Nanobody variants against a Sphingomonadaceae recombinase

The target was a recombinase from Sphingomonadaceae, possibly a single domain of it.

Target sequence: MPTAAVRRYWDWLPSVCVLCGGEAVIHHIMHVNYQRISKDDWLVAPLCPQHHNMGNDSVHALGGERPFLARHGVDLVHWSILNRHKYEIGR

Starting nanobody, numbered sequentially along the chain: QVQLQESGGGLVQPGGSLRLSCAASGTNVGINVMGWYRQAPGKERELVASIAEGEPPLYAESVEGRFTISRDNVKNTLYLQMNSLKPEDTAMYYCRDDIEESWGQGTQVTVSS

Computed backbone of the complex, before any changes:
């Protein structure tokens, strides 16, 4: 269960899929530089269920953020860090 | 292995300028999300400026208009130009590679009359 601070951050993020604009859920970044990381509630990106884990082109089906970047041209790791910085700067 | 080394700190009078440098190895400052952070005594470390490929730089409100983050991709070096320095800018300044989650050792900036 996320803390109140994390909930405020997630509420601040766009509520639409980074790739398609559809209604999104929170995706936790799985890998950084080919290394699987522990879940970090501050390293996240919104993705619709199709692009999160239900479609053949989802980040889970493709095996992580690097294959997702190669397939779609969207860098979820960079996206998550940039938005964390935007939030940190603006608070 | 990522290594970040800050330099350029020092003692300066209010209104003065300093340029901080962060020499990097084991990472590419030209493509990674890079940041300058600072920590004053008794305070939490805070993001001061951020740079990433394809994005405008970001600045904390307290430094916007006075500080400029930049990088030299040939030298693999990150910079922070600090103008119009104030006593409240006194802090240890750290370079960070936010992709690799790596920190430098820090360089002290002291603004005092």
């Amino acid at each position: 269960m996320p803390t109140a601070a994390v909930r405020r951050y997630w509420d601040w993020l766009p509520s639409v899929c980074v790739l398609c604009g559809g209604e999104a859920v929170i995706h936790h970044i799985m890998h950084v530089n080919y290394q699987r990381i522990s879940k970090d509630d501050w390293l996240v990106a919104p993705l619709c269920p199709q692009h999160h884990n239900m479609g053949n082109d989802s980040v889970h089906a493709l095996g992580g953020e690097r294959p997702f970047l190669a397939r779609h041209g969207v860098d979820l790791v960079h996206w998550s860090i940039l938005n964390r910085h935007k939030y940190e700067i603006g608070r | 292995q990522v290594q970040l080394q800050e330099s350029g700190g020092g003692l300066v009078q209010p209104g003065g300028s300093l340029r901080l440098s962060c020499a990097a190895s084991g990472t590419n400052v030209g493509i990674n999300v890079m940041g300058w952070y600072r920590q004053a005594p008794g305070k939490e470390r805070e993001l001061v400026a951020s740079i990433a490929e394809g994005e405008p730089p970001l600045y904390a409100e307290s430094v916007e208009g006075r500080f400029t983050i930049s990088r030299d991709n040939v030298k693999n070096t990150l910079y922070l130009q600090m103008n119009s320095l104030k006593p409240e800018d006194t802090a240890m300044y750290y370079c960070r590679d936010d992709i690799e989650e790596s920190w430098g050792q820090g360089t002290q900036v002291t603004v005092s009359s």

All structures and binding effects here were computed, and none was measured in an experiment.

The first variant was Ser50Tyr+Tyr59Thr, in the binder's CDR2. Ser50 lay against the target's His85 and hydrogen-bonded to it, while Tyr59 only grazed the target's Ile89. Introducing the pair greatly decreased predicted affinity, and the starting design remained the current lead. The variant could not be placed reliably on the target. A tyrosine may have been too large for the serine's spot, though the two mutations were not separated.

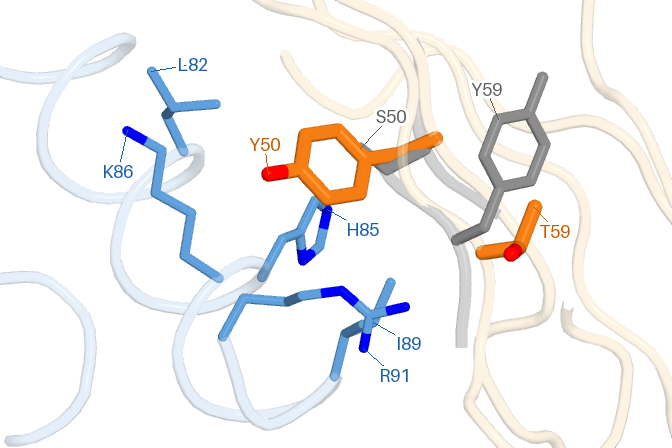
Ser50Tyr+Tyr59Thr near target His85 and Ile89, with old side chains in gray, new ones in orange and target residues in blue. Each close-up shows one of several predicted models, with close polar atoms joined by dashes; the text follows the consensus of the predictions, so the two can differ.

Val33Ile+Leu58Tyr enlarged two binder side chains facing a target helix. Val33, in CDR1, rested on His78 and Ile81, and Leu58, in CDR2, on His85 and Lys86. The pair was predicted to lower binding sharply and was dropped. No dependable complex emerged, perhaps because one or both sites lacked room for extra bulk.

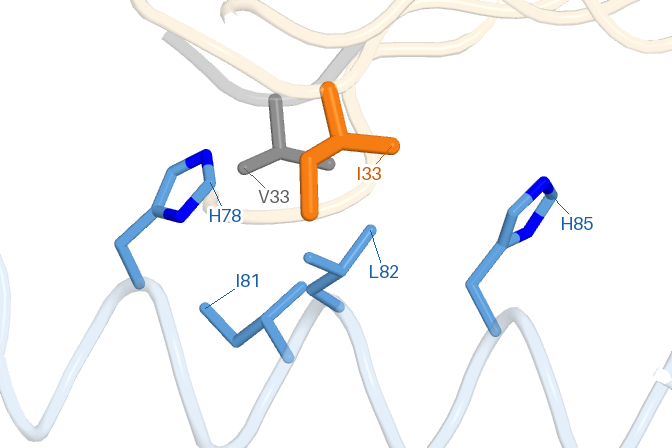
Val33Ile beside target His78 and Ile81.

Ala52His changed a CDR2 residue that had only brushed the target's Leu82. The computed call was that binding went up, and this variant became the current lead. His52 sat against Leu82 and His85 and hydrogen-bonded to the latter, probably filling space that alanine had left empty.

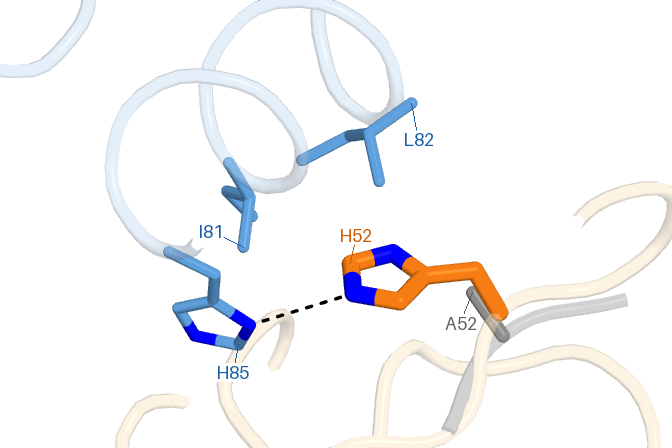
Ala52His with target Ile81, Leu82 and His85.

Asp98Ile replaced a CDR3 acid that contacted the target's Ile81 and His85, hydrogen-bonded to His85 and formed a salt bridge with Arg84. The bottom line was much poorer predicted binding, so Asp98 stayed. The binder no longer had a well-defined position. Isoleucine can make neither polar interaction, which likely explained the loss.

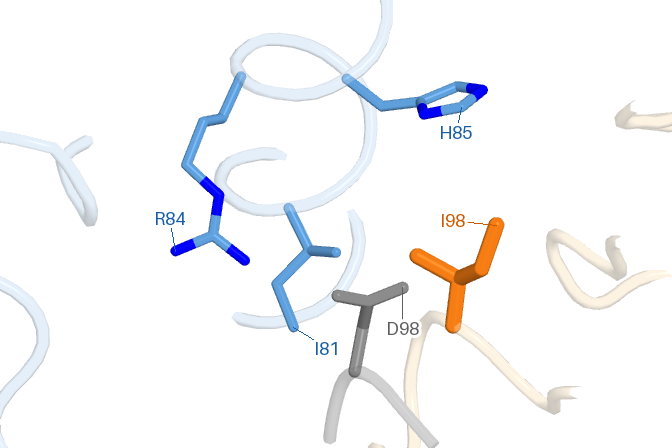
Asp98Ile with target Ile81, Arg84 and His85.

Leu58Asp+Glu100Tyr altered the leucine lying on the target's His85 and Lys86, along with a CDR3 glutamate that hydrogen-bonded to Asn33 in a target loop. These mutations greatly decreased modelled affinity and were not kept. The binding arrangement became uncertain. Losing the leucine's nonpolar surface, the glutamate's hydrogen bond or both could have been responsible.

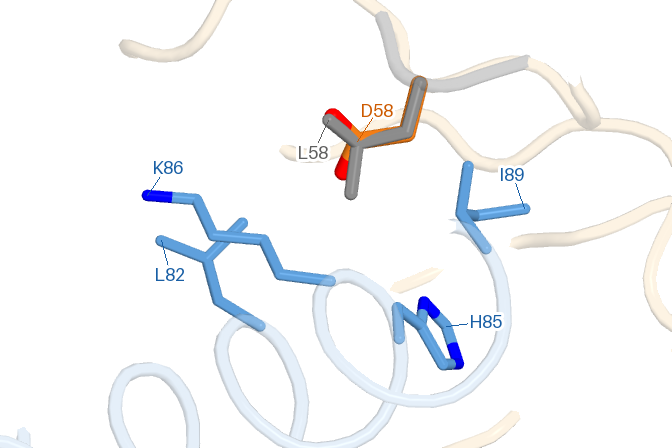
Leu58Asp, laid onto the earlier design's pose, near target His85 and Lys86.

Asp98Glu lengthened by one methylene the acid that engaged the target's Ile81, Arg84 and His85. It was predicted to raise binding and joined His52 in the current lead. Glu98 kept the same partners, including the salt bridge and hydrogen bond, while the binder's Ile99 eased away from Ile81. The contacts alone did not explain the gain, although a longer side chain may have reached its partners with better geometry.

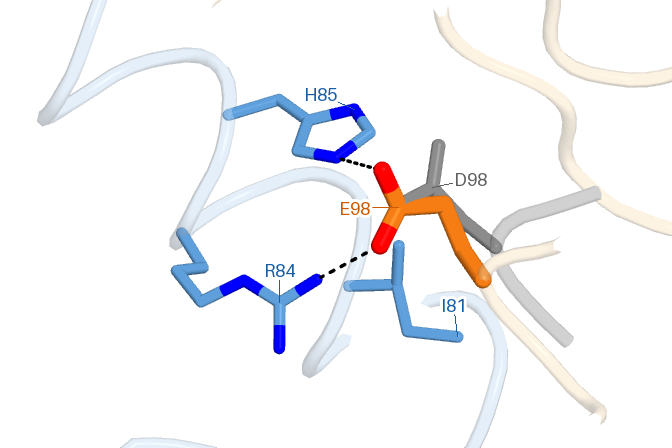
Asp98Glu with target Ile81, Arg84 and His85.

Arg96Lys exchanged a basic CDR3 residue that sat near the target's Arg84, which is also positive. Here the computed call was essentially flat binding, and the current lead kept Arg96. Lys96 still placed a positive charge near Arg84, so any repulsion presumably persisted.

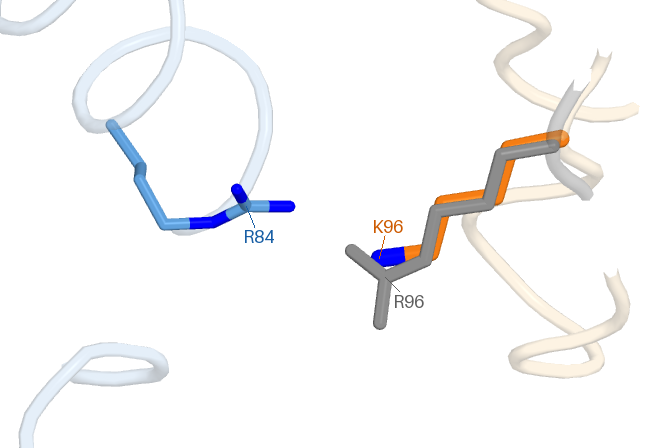
Arg96Lys near target Arg84.

Ser50Ile+Glu53Tyr replaced the serine hydrogen-bonded to the target's His85 and a CDR2 glutamate at the fringe of His78. The result was far poorer predicted binding, and the variant was set aside with no trustworthy complex to inspect. As with Ser50Tyr, a larger residue had displaced the small hydroxyl next to His85. That suggested a tight site, but both variants carried a second mutation.

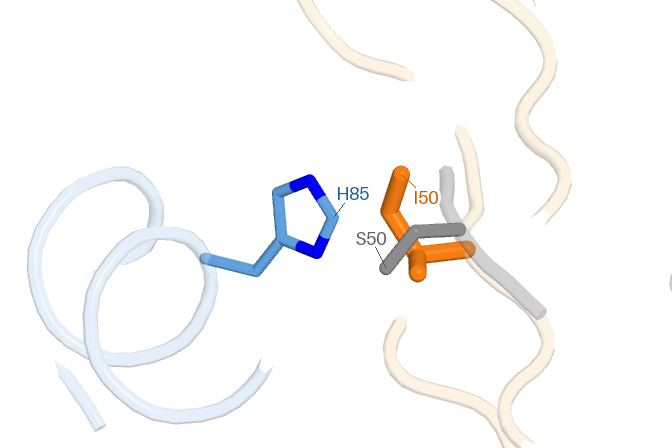
Ser50Ile beside target His85.

Tyr59Gln changed a binder residue in only marginal contact with the target's Ile89. Introducing it left predicted affinity about unchanged, and it was not carried forward. Gln59 grazed Ile89 much as tyrosine had. The aromatic ring thus seemed dispensable, which pointed toward Ser50Tyr as the likelier problem in the first variant.

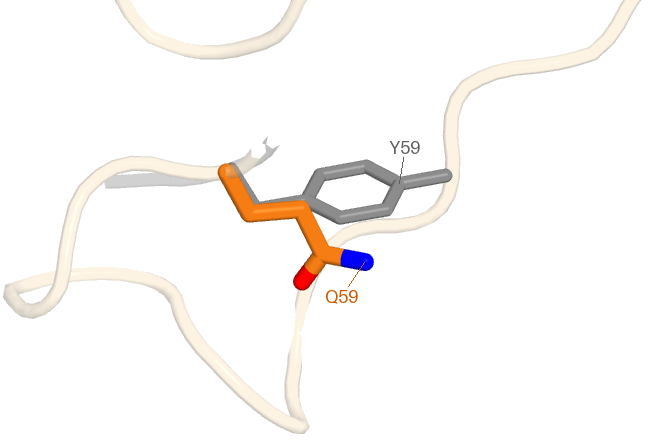
Tyr59Gln, with no target residue close enough to be drawn.

Asn32Lys+His52Val combined mutations in CDR1 and CDR2. The binder's Asn32 had no consistent target contact, whereas His52 by then lay against Ile81, Leu82 and His85, with a hydrogen bond to His85. The pair was predicted to raise binding, and both entered the current lead. Lys32 likewise found no steady partner. Val52 gave up the hydrogen bond and settled against His78 and Leu82. A compact nonpolar residue may have suited that patch, but a longer-range effect of the lysine's charge could not be excluded.

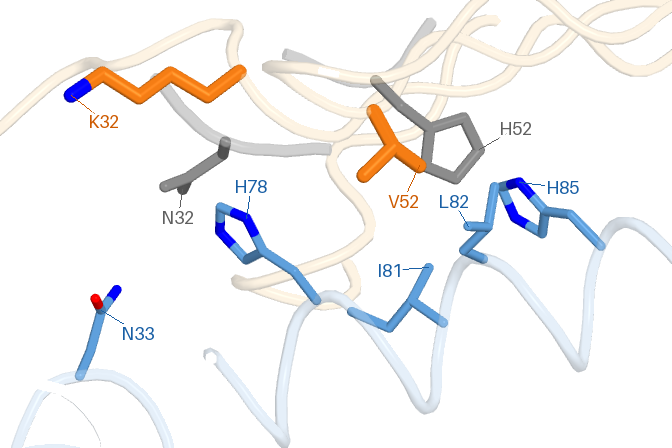
Asn32Lys+His52Val with target Asn33, His78, Ile81, Leu82 and His85.

Glu53Pro+Glu98Asp changed the residue skimming the target's His78 and shortened the acid that engaged Ile81, Arg84 and His85. The computed call was that binding went down, so both glutamates stayed. Pro53 rested on His78, and the binder's Leu58 and Ile99 gained contact with Leu82 and Ile81, respectively. Asp98, however, still touched His85 but lost Ile81, the hydrogen bond and the Arg84 salt bridge. Those losses probably outweighed the added packing, in keeping with the earlier preference for glutamate, though proline may also have contributed.

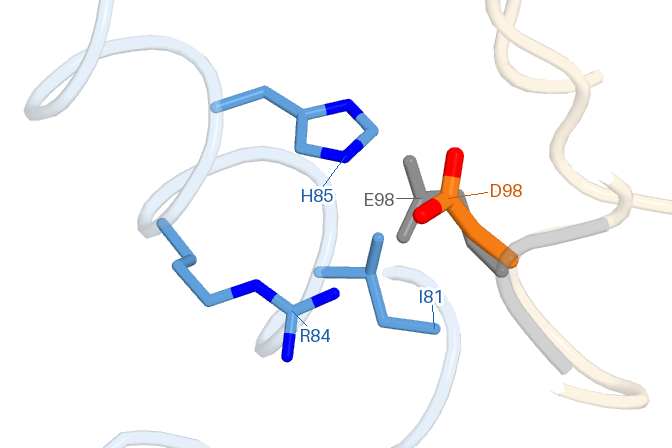
Glu98Asp with target Ile81, Arg84 and His85.

Glu53Lys+Glu55Ile removed two CDR2 acids, the first at the edge of the target's His78 and the second lying against Leu82. The bottom line was much poorer modelled binding, and neither was retained. The prediction did not settle on a reliable complex. The pair made the loop considerably more positive, which may have been unfavorable opposite a helix bearing Arg84 and Lys86.

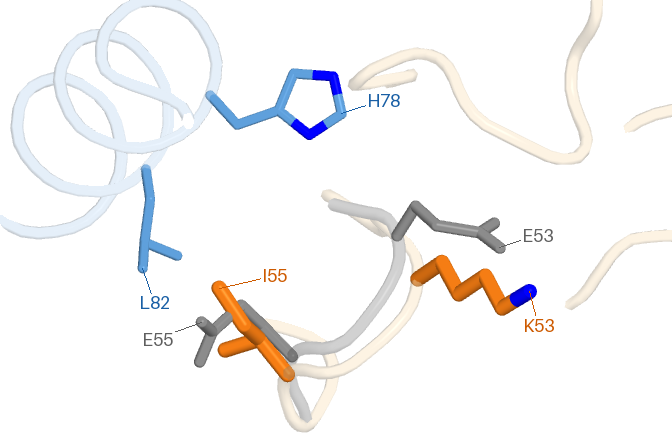
Glu53Lys+Glu55Ile, laid onto the earlier design's pose, near target His78 and Leu82.

Glu55Ile was then made alone, again replacing the glutamate against the target's Leu82. It greatly decreased predicted affinity and was discarded. Once more the binder could not be positioned with confidence, so this mutation was enough for a large loss without Glu53Lys. Isoleucine might seem a natural partner for leucine, but the glutamate's charge or unbranched shape apparently mattered more.

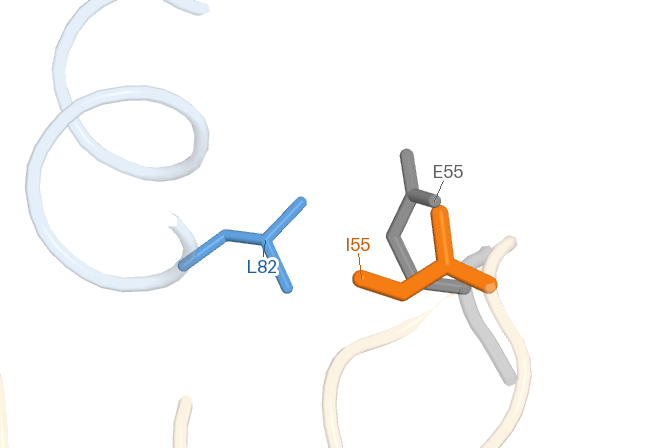
Glu55Ile, laid onto the earlier design's pose, beside target Leu82.

Tyr59Asn+Ile99Phe changed two lightly engaged binder residues. Tyr59 skimmed the target's Ile89 and Arg91, and Ile99, in CDR3, brushed Val32, Asn33, Val77, His78 and Ile81. The pair was predicted to lower binding, leaving the current lead in place. Asn59 only grazed Ile89. Phe99 pressed against Asn33, Tyr34 and Val77, while the binder's Leu58 lost its contact with His85. The ring may have shifted the binder at the expense of the helix contacts, but its effect was not isolated.

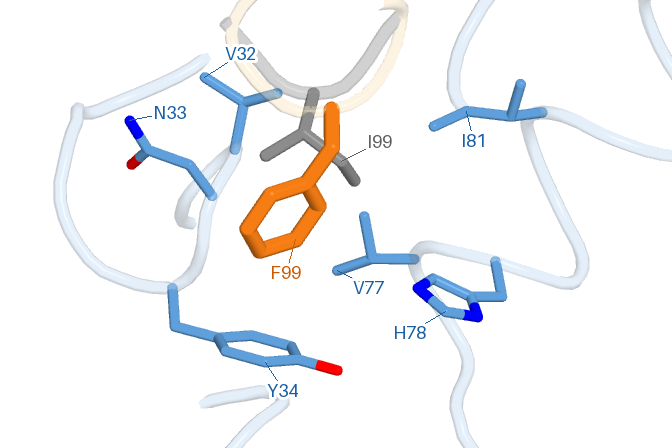
Ile99Phe among target Val32, Asn33, Tyr34, Val77, His78 and Ile81.

Glu55Lys reversed the charge of the binder residue lying on the target's Leu82. The computed call was that binding fell steeply, and Glu55 stayed. No credible complex was obtained. Lysine is long and unbranched too, so this result and Glu55Ile together suggested a need for the negative charge, though the Leu82 contact itself did not explain why.

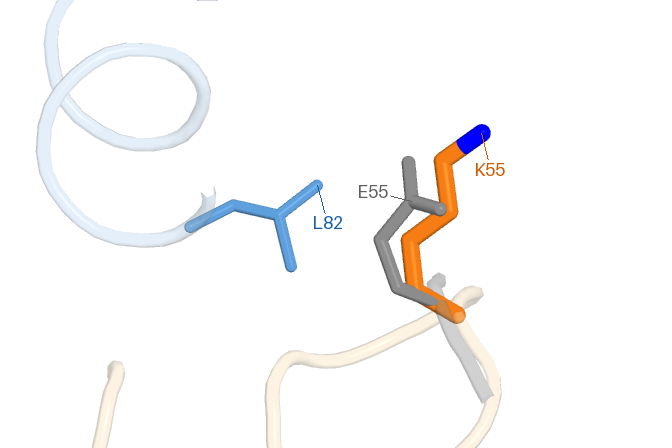
Glu55Lys, laid onto the earlier design's pose, beside target Leu82.

Val52Tyr put a large aromatic residue in place of the valine nestled against the target's His78 and Leu82. The outcome was far poorer predicted binding, and Val52 was kept. Tyr52 lost His78, contacted Leu82 and His85, and hydrogen-bonded to His85, as did the binder's framework Tyr37. Histidine had made similar contacts at position 52 and fared well, so contacts did not account for the drop. Tyrosine may simply have exceeded the space available.

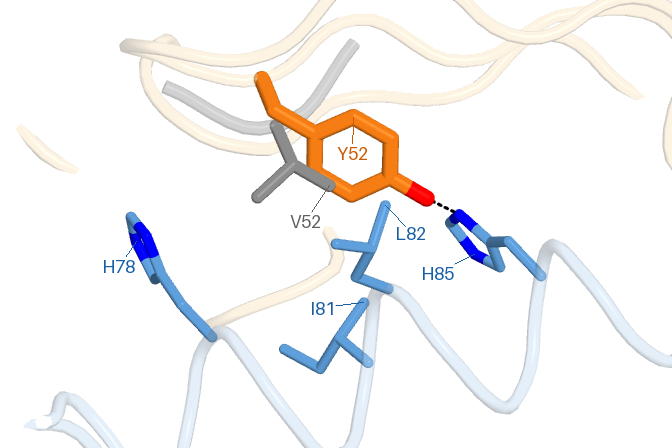
Val52Tyr with target His78, Ile81, Leu82 and His85.

The best design overall was the current lead carrying Asn32Lys+Ala52Val+Asp98Glu. Its modelled interface was confident, and its predicted binding was far better than that of the start.

Final sequence: QVQLQESGGGLVQPGGSLRLSCAASGTNVGIKVMGWYRQAPGKERELVASIVEGEPPLYAESVEGRFTISRDNVKNTLYLQMNSLKPEDTAMYYCRDEIEESWGQGTQVTVSS

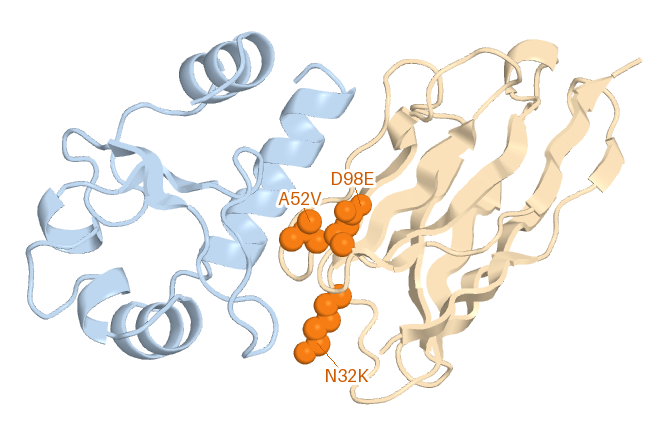
The final complex, with the target in pale blue, the binder in pale orange and side chains that differ from the start as orange spheres.

The predictions favored a binder that covered the target helix from His78 to Ile89, centered on His85. Polar recognition came from the binder's Ser50 and Glu98, both hydrogen-bonded to His85, with Glu98 also paired with Arg84. Position 98 did best with the longer acid. Around these sat modestly sized nonpolar side chains: Val33 on His78 and Ile81, Val52 on His78 and Leu82, framework Leu47 on His85 and Ile89, and Leu58 on His85, Lys86 and Ile89. Glutamate was preferred at position 55, against Leu82. At the edges, the binder's Glu100 hydrogen-bonded to Asn33 and its Glu64 formed a salt bridge with Arg91, though neither was tested alone.

The clearest things to avoid, according to the predictions, were isoleucine at 98, isoleucine or lysine at 55, and tyrosine at 52. Larger residues at 33, 50, 58 and 99 and aspartate at 58 were also disfavored, but only in paired mutations. Position 59 tolerated glutamine and position 96 tolerated lysine. The binder's Arg96 and Glu101 still sat near like charges on the target's Arg84 and Asp40, and whether relieving those pairings would help remained untested.